Interviewer: What is the target?

Designer: Small ribosomal subunit protein uS9 from Treponema pallidum. The site is an arginine-rich face of strands, with neighbouring loops and a helix. All structures and binding effects here are inferred by computation, not observed.

Interviewer: The target sequence is MKNLGIGTGRRKTAVARVCIRMGNGNVTVNRRDVGAYFPTAEQLRRVREPLFATANERRYDVIVNVYGGGLDGQAGACAHGIARALVRADASNQASLRAGGLLTRDSRMVERKKYGQRGARRRFQFSKR

The starting nanobody, numbered sequentially, is DVQLVESGGGLVQPGGSLRLSCAYSGSKYSIDIVDWYRQAPGKERELVAGIARHRRTGADSTNYADSVKGRFTISRDSAKNTVYLQMNSLKPEDTAVYYCNAWEDPGDLDKEYWGQGTQVTVSS

This is the structural model for those sequences.
């Protein structure tokens, strides 16, 4: 089946490779159902958050390969990758995903003392709100 | 465009070993994720092993299909822009065309690339 959108997600040391296709809401991670892969409700909620934010819980099948990190980092990487793939699948998803902070890997501004600080801008910057 | 060249396939007896190579070139962006897939005749293409590079540390993390864990090892030589799949203890069930798949880091380009494939045949 053709991919409608693809996206790479990252959180801590975890990397997620996400493909989105037309489907009926199945989400798989490393060839397992998302609910079987992530043992906690919080991790599962985090992974599903971008689908919920765009009202796309049942429209797509989502296929994720994750690499590295622990389960919490992987859940964050999945969420990030799914959000990016959703924008590629349908640009109208961007507004709600950006509003929810779901398109940034880590959007927290680092408050730094002026003395001895390095620059904080990263290649993955998105607007904070 | 990114070009992927697989090599190292061939005919081998059961229990034997092969090492596949996937050399990638021509990318404008980082190639952090490289996966090996395989497709046997009449079957769907399946993920075999994957390797993903952490941008900041350069460290690689790997992922394996259950059917190859303990027998196959994926690795990367970043200096040569090459990913390897070491296949040990080969079985007739491993017979397939093996494909390299790479993702170019998506700025404005979410691009997936496939090699042409290399045949691996495990037979007496």
């Amino acid at each position: 089946m053709k991919n409608l959108g693809i996206g790479t997600g990252r959180r801590k040391t975890a990397v997620a490779r996400v493909c989105i296709r037309m489907g009926n809401g199945n989400v798989t991670v490393n060839r397992r159902d998302v609910g079987a892969y992530f043992p906690t409700a919080e991790q599962l909620r985090r992974v599903r958050e971008p689908l919920f934010a765009t009202a796309n819980e049942r429209r797509y099948d989502v296929i994720v390969n994750v690499y590295g990190g622990g389960l919490d980092g992987q859940a964050g990487a999945c969420a990030h990758g799914i959000a990016r793939a959703l924008v590629r699948a349908d640009a109208s998803n961007q507004a709600s995903l950006r509003a929810g902070g779901l398109l940034t890997r880590d959007s927290r501004m680092v408050e730094r003392k002026k003395y001895g600080q390095r620059g904080a801008r990263r290649r993955f910057q998105f607007s904070k709100r | 465009d990114v070009q992927l060249v697989e090599s190292g396939g061939g005919l081998v007896q059961p229990g034997g070993s092969l090492r596949l190579s996937c050399a990638y070139s021509g990318s404008k962006y980082s190639i952090d994720i490289v996966d090996w897939y395989r497709q046997a005749p009449g079957k769907e293409r399946e993920l075999v092993a994957g390797i993903a590079r952490h941008r900041r540390t350069g460290a690689d993390s790997t992922n394996y299909a259950d059917s190859v864990k303990g027998r196959f090892t994926i690795s990367r030589d970043s200096a040569k822009n090459t990913v390897y799949l070491q296949m040990n203890s080969l079985k007739p069930e491993d017979t397939a065309v093996y494909y390299c798949n790479a993702w170019e880091d998506p700025g404005d380009l979410d691009k997936e690339y496939w090699g042409q494939g290399t045949q691996v045949t495990v037979s007496s």

Take D35W, R53F, D108H and D110N. Binder Asp35 bonds to target Arg17 and Tyr67, the backbones at 53 and 108 bond to target Arg10 and Arg88 respectively, and Asp110 contacts target Ile6 and Arg88. What happens to engagement?

Designer: Probably much weaker, with no reliable pose. Removing three acids facing a basic site may explain it.

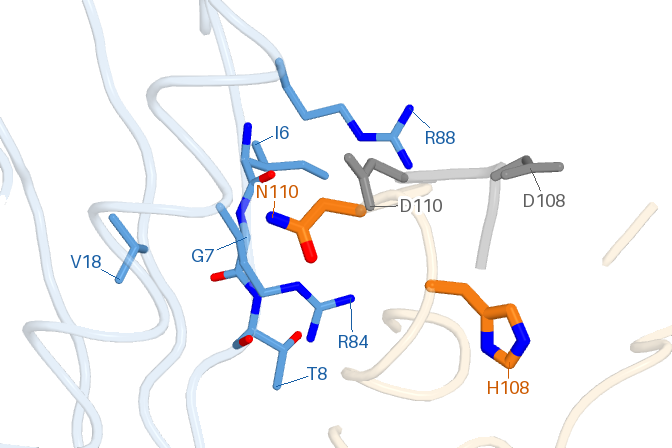
D110N and D108H overlaid on the earlier pose near Ile6 and Arg88, with old side chains gray, new ones orange and target residues blue. Here and below, any dashes link polar atoms that lie close in one sampled model; the description keeps to bonds found in a majority of the models.

Interviewer: Are I33S, G50R, W103M and D108E worthwhile? Ile33 packs against target Val15, Arg17 and Tyr67, Gly50 grazes Tyr67, Trp103 covers Ile6, Gly7, Arg17 and Cys19, and Asp108 bonds to Arg88.

Designer: Probably not; predicted binding falls sharply, and placement is uncertain. Shrinking two hydrophobic side chains could be responsible.

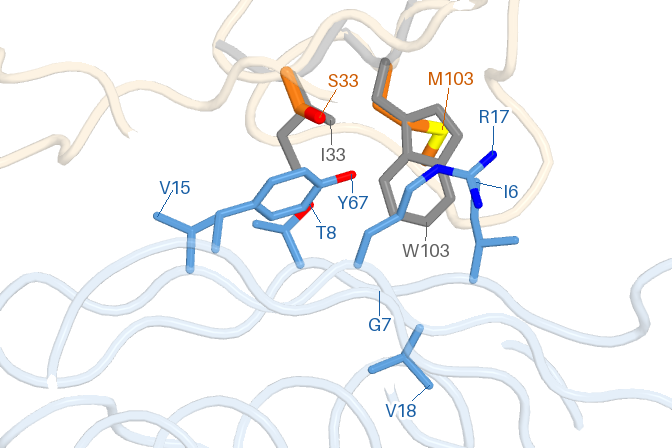
W103M and I33S overlaid on the earlier pose near target Ile6, Val15 and Arg17.

Interviewer: Do R55S, R56K, N101Q and E112D reduce the hold? Arg55 and Arg56 lie near target Arg10 and Arg105, while Asn101 and Glu112 bond to target Arg17.

Designer: Yes, the predicted hold drops greatly, leaving no dependable pose. Arg17 may need partners of exactly the original lengths.

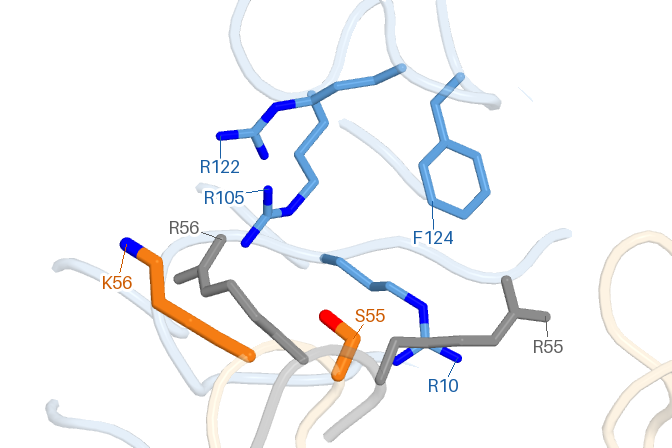
R55S and R56K overlaid on the earlier pose near target Arg10 and Arg105.

Interviewer: Predict the effect of L109Y in CDR3, where leucine brushes target Arg88.

Designer: Probably little change in engagement. Tyrosine packs against Arg88 without evident benefit, so the starting design remains the running best.

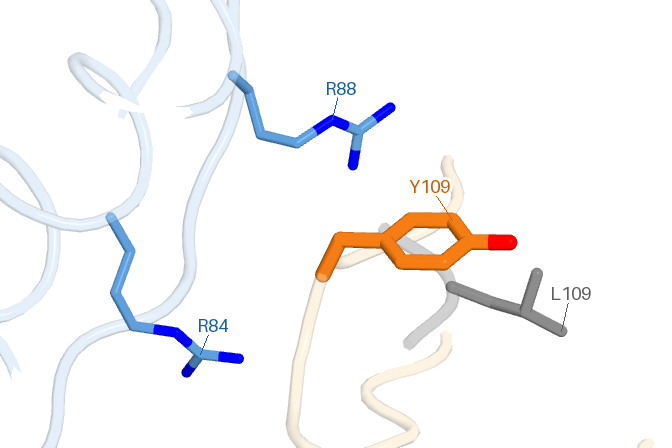
L109Y near target Arg84 and Arg88, with the old binder overlaid on the new pose.

Interviewer: Is L109Y worthwhile alongside H54N, R56E and P106K? His54 contacts target Lys12 and Thr13, Arg56 faces Arg105, and Pro106 has no steady partner.

Designer: Probably, yes. A large binding gain is predicted, making this variant the running best. Asn54 bonds to target Thr13's backbone, Glu56 grazes Met109, Tyr109 meets Arg88, and Lys106 stays free. Relieving repulsion at 56 plausibly helps, though no mutation can take sole credit.

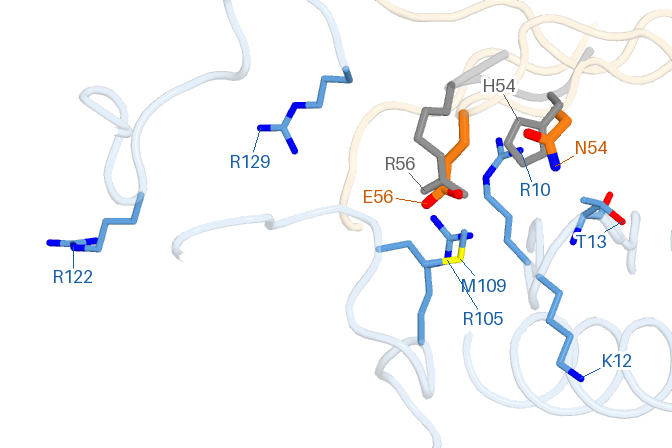
H54N and R56E near target Lys12, Thr13, Arg105 and Met109.

Interviewer: Does R55T reduce the hold? This CDR2 arginine packs against target Arg10 despite their like charges.

Designer: Yes, the modelled hold weakens. Threonine only skims target Arg10 and Arg105, suggesting that arginine's packing outweighs the repulsion.

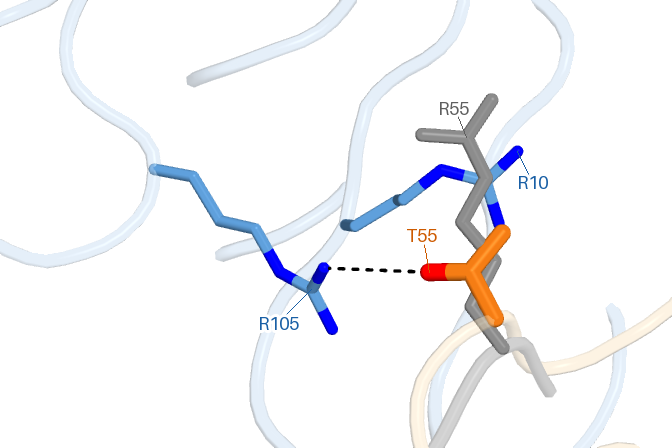
R55T near target Arg10 and Arg105.

Interviewer: What follows from E56P, where glutamate grazes target Met109?

Designer: Probably stronger engagement, and this becomes the running best. Proline brushes target Lys12. Binder Arg53 regains its backbone bond to target Arg10, while binder Asp105 loses its salt bridge there. Proline may stiffen CDR2 in a useful shape.

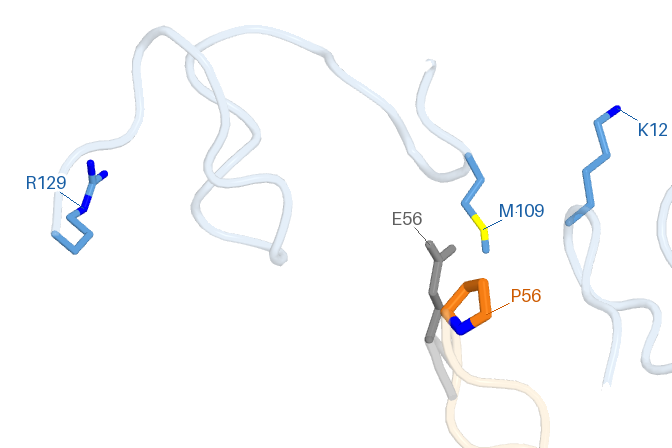
E56P near target Lys12 and Met109.

Interviewer: Is A52W worth it? Alanine sits against target Val15 and Tyr67.

Designer: Probably not; predicted binding falls steeply, with no settled pose. There is likely no room for tryptophan.

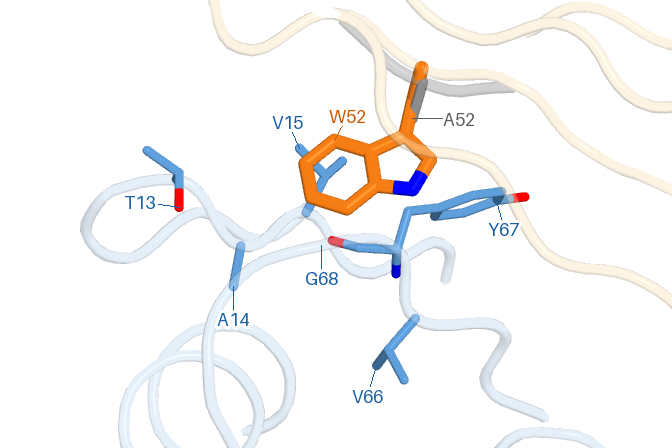
A52W overlaid on the earlier pose near target Val15 and Tyr67.

Interviewer: Does I51Y loosen the hold? Isoleucine scarcely reaches target Tyr67.

Designer: Yes, greatly, in the prediction. Tyrosine adds no contact, while binder Arg53 and Arg55 lose contacts with target Arg10, and binder Tyr37 stops packing against Arg17. The ring may distort CDR2.

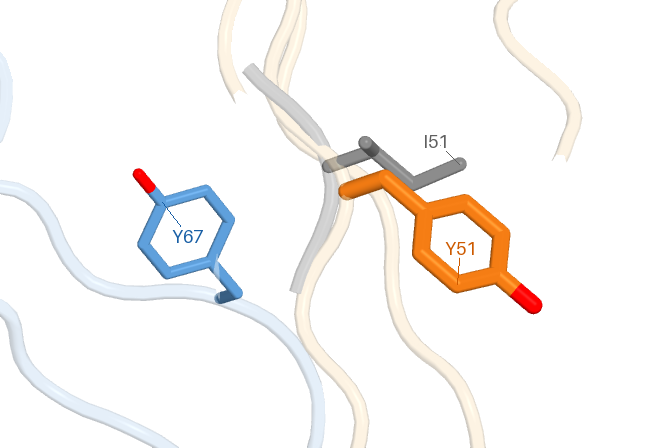
I51Y near target Tyr67.

Interviewer: Predict engagement with D32G, I33L, N54F and R55Y. Asp32 and Arg55 contact target Arg10, Asn54 touches Thr13, and Ile33 spans Thr8, Val15, Arg17 and Tyr67.

Designer: Probably far weaker. The pose moves and both new rings reach target Met109, but Gly32 loses the salt bridge and Leu33 misses Thr8 and Val15. The added packing apparently cannot compensate.

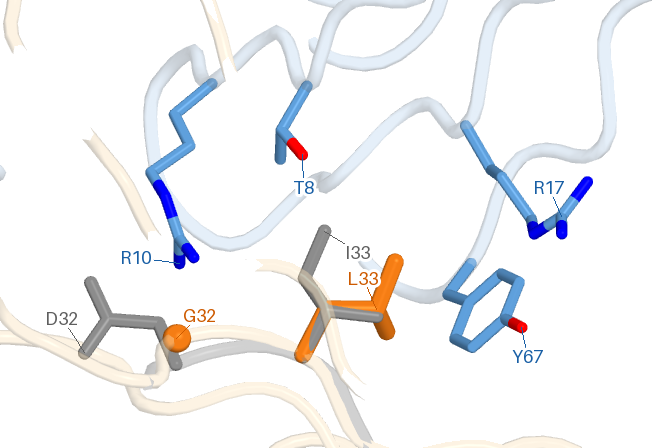
I33L and D32G near target Thr8, Arg10 and Arg17, with the old binder overlaid on the new pose.

Interviewer: Is D110E worthwhile? Aspartate now packs along target Ile6 to Thr8, hydrogen-bonds to Thr8 and pairs with Arg84.

Designer: Probably not; a large binding loss is predicted. Glutamate keeps those contacts and adds target Arg88, while binder Tyr109 and Tyr37 lose packing. Extra length may displace neighbours, but the contacts hardly explain so large a loss.

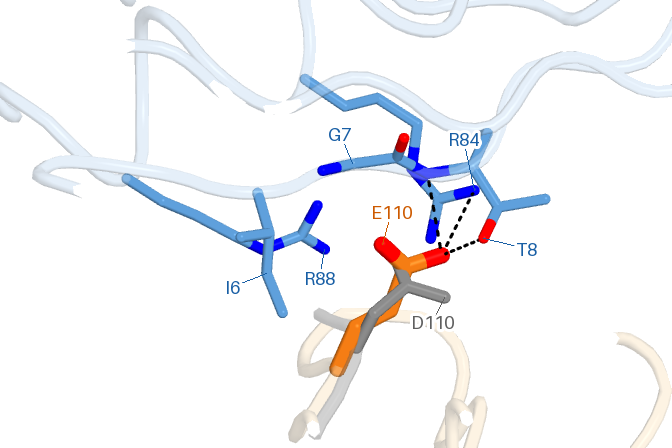
D110E near target Thr8, Arg84 and Arg88.

Interviewer: Does D110E reduce the hold when combined with I33N, D108Q and Y109W? Ile33 covers the target strands, Asp108 grazes Arg84, and Tyr109 rests against Arg88.

Designer: Yes, the expected hold is much reduced. Gln108 and Trp109 contact the target helix, but Asn33 retains only Arg17, which loses binder Tyr37 and Glu112. Glu110 no longer pairs with Arg84. These losses probably dominate.

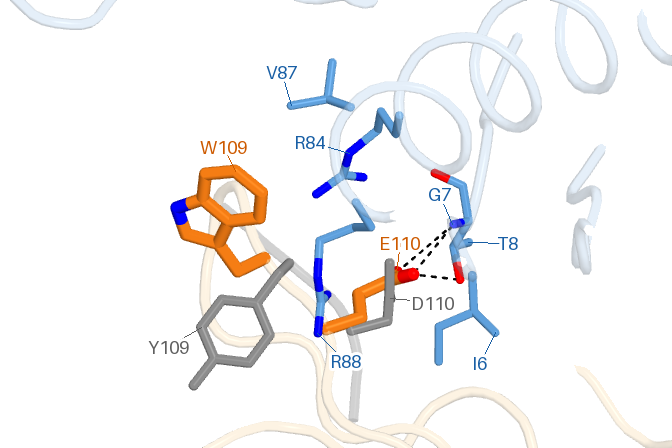
D110E and Y109W near target Thr8, Arg84 and Arg88.

Interviewer: What about I33T, G50N, P56D and W103F? Ile33 and Trp103 cover the target strands, Gly50 grazes Tyr67, and Pro56 brushes Lys12.

Designer: Probably much weaker engagement. Asn50 packs against target Tyr67, but Thr33 makes only glancing contacts, Asp56 has no steady partner, and Phe103 misses Val18 and Cys19. Reduced hydrophobic coverage is a likely contributor.

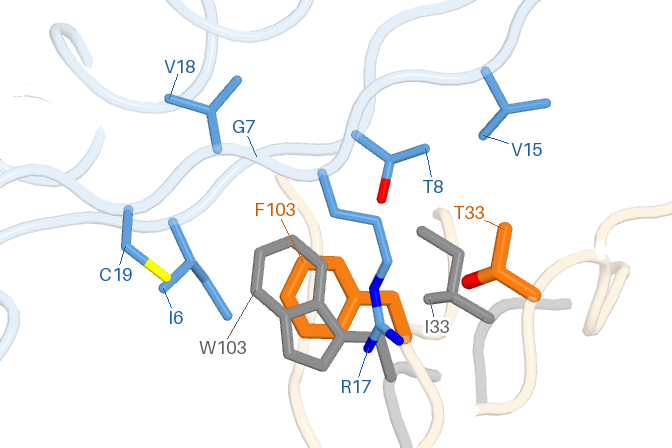
W103F and I33T near target Val15, Arg17, Val18 and Cys19.

Interviewer: Is Y109S worth it, with tyrosine lying against target Arg88?

Designer: Probably not; predicted binding drops heavily, despite new salt bridges elsewhere. Serine only skims target Arg84 and Arg88. Since leucine and tyrosine fared similarly earlier, bulk may matter more than the ring.

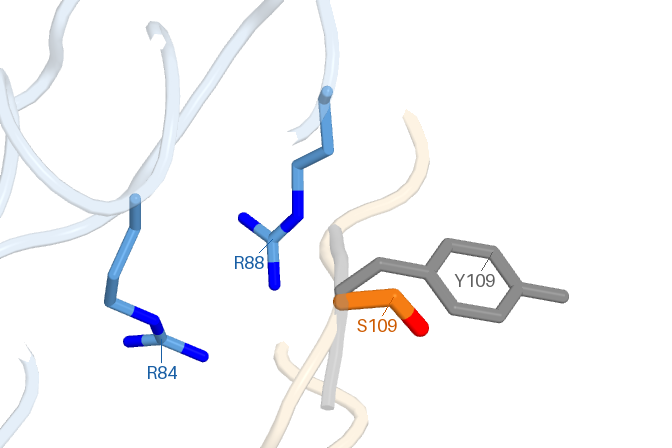
Y109S near target Arg84 and Arg88.

Interviewer: Does D35N weaken the hold? This CDR1 aspartate forms a salt bridge with target Arg17 and a hydrogen bond with Tyr67.

Designer: Yes, the predicted hold falls drastically, and no trustworthy pose emerges. Asparagine is similar in size but neutral, so the charge appears important.

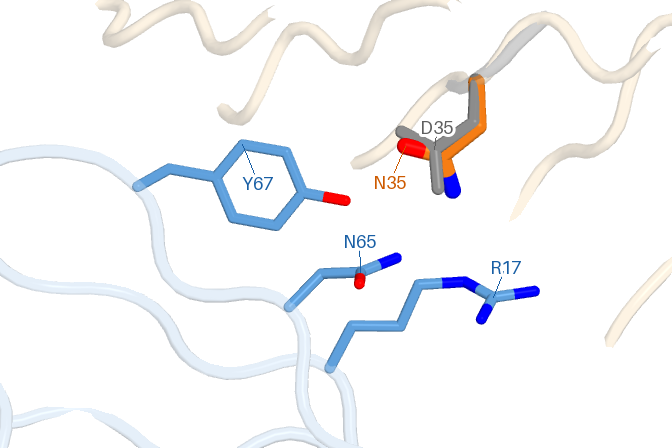
D35N overlaid on the earlier pose near target Arg17 and Tyr67.

Interviewer: Predict the effect of R55K, P56I, D105E and E112R. Arg55 meets target Arg10, Pro56 brushes Lys12, Asp105 pairs with Arg84, and Glu112 with Arg17.

Designer: Probably far weaker engagement. Lys55 keeps its packing, Ile56 has no steady contact, and Glu105 switches to target Thr8 and Arg10. Arg112 puts positive charge beside target Arg17, which also loses its bond to binder Asn101. That reversal is a plausible cause.

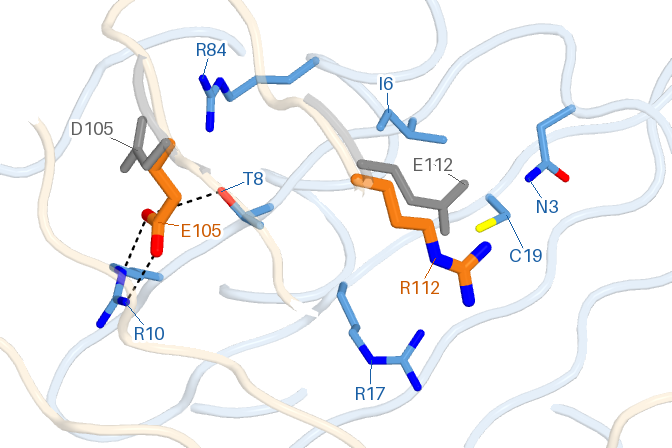
E112R and D105E near target Thr8, Arg10, Arg17 and Arg84.

Interviewer: Are A52V, R53I, R55N and D110N worthwhile? Ala52 touches target Val15 and Tyr67, Arg53 and Arg55 contact Arg10, and Asp110 bonds to Thr8 and Arg84.

Designer: Probably not; predicted binding is far lower. Val52 and Ile53 preserve the old contacts, but Asn55 only grazes target Arg10 and Asn110 loses the salt bridge. The pose moves, separating binder Ile33 and Asp35 from target Tyr67. Several losses may add up.

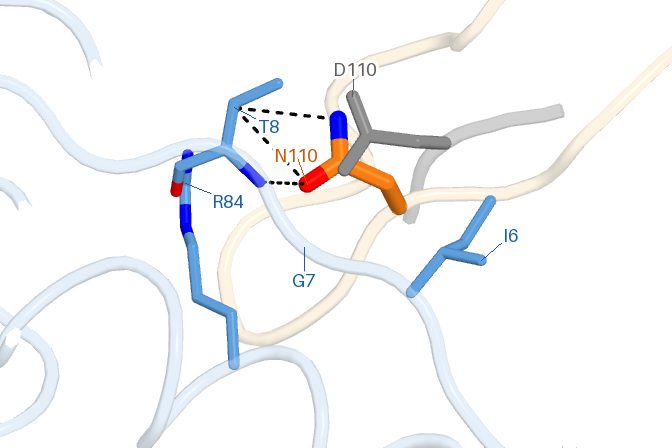
D110N near target Thr8 and Arg84.

Interviewer: Do I33Q, I51Q, N54S and W103I reduce the hold? Ile33 and Trp103 flank target Arg17, Ile51 grazes Tyr67, and Asn54 touches Thr13.

Designer: Yes, the computed hold is much weaker, with no credible pose. Lost hydrophobic packing is again a reasonable explanation.

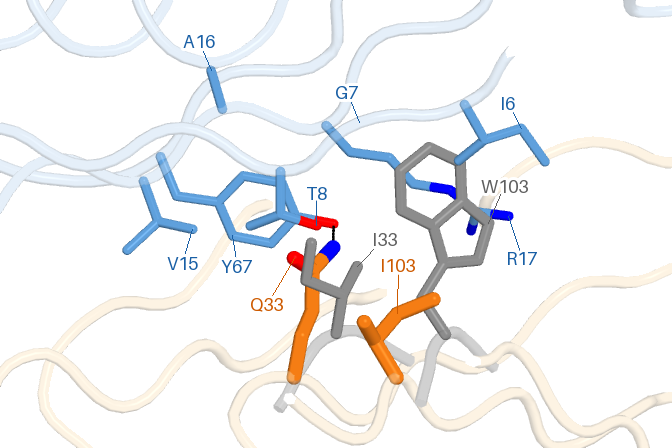
I33Q and W103I overlaid on the earlier pose near target Ile6, Val15 and Arg17.

Interviewer: Which design is best overall?

Designer: The variant carrying H54N, R56P, P106K and L109Y. It is predicted to bind far better than the start, with a confidently modelled interface. Its sequence is DVQLVESGGGLVQPGGSLRLSCAYSGSKYSIDIVDWYRQAPGKERELVAGIARNRPTGADSTNYADSVKGRFTISRDSAKNTVYLQMNSLKPEDTAVYYCNAWEDKGDYDKEYWGQGTQVTVSS

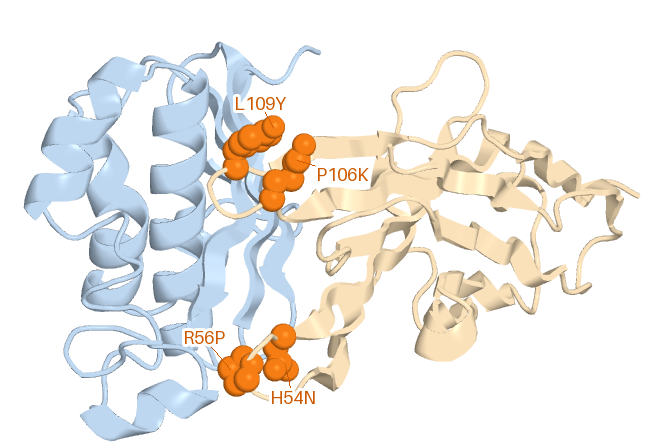
The final complex, with the target pale blue, the binder pale orange and side chains that differ from the start as orange spheres.

Interviewer: What does this target want from a binder?

Designer: The predictions favor acids facing its arginines: binder Asp35 and Glu112 at Arg17, Asp32 at Arg10, and Asp105 and Asp110 at Arg84. The clearest evidence is for charge at 35 and a short side chain at 110. Binder Tyr37 and Asn101 add hydrogen bonds to Arg17.

For packing, they favor Ile33 and Trp103 across the target strands, though both were only changed in combinations, and a bulky residue at 109 against Arg88. In CDR2, they favor small Ala52, long Arg55 and rigid Pro56. They disfavor large rings at 51 or 52, shrinking 55 or 109, and neutralizing or reversing the acids around target Arg17.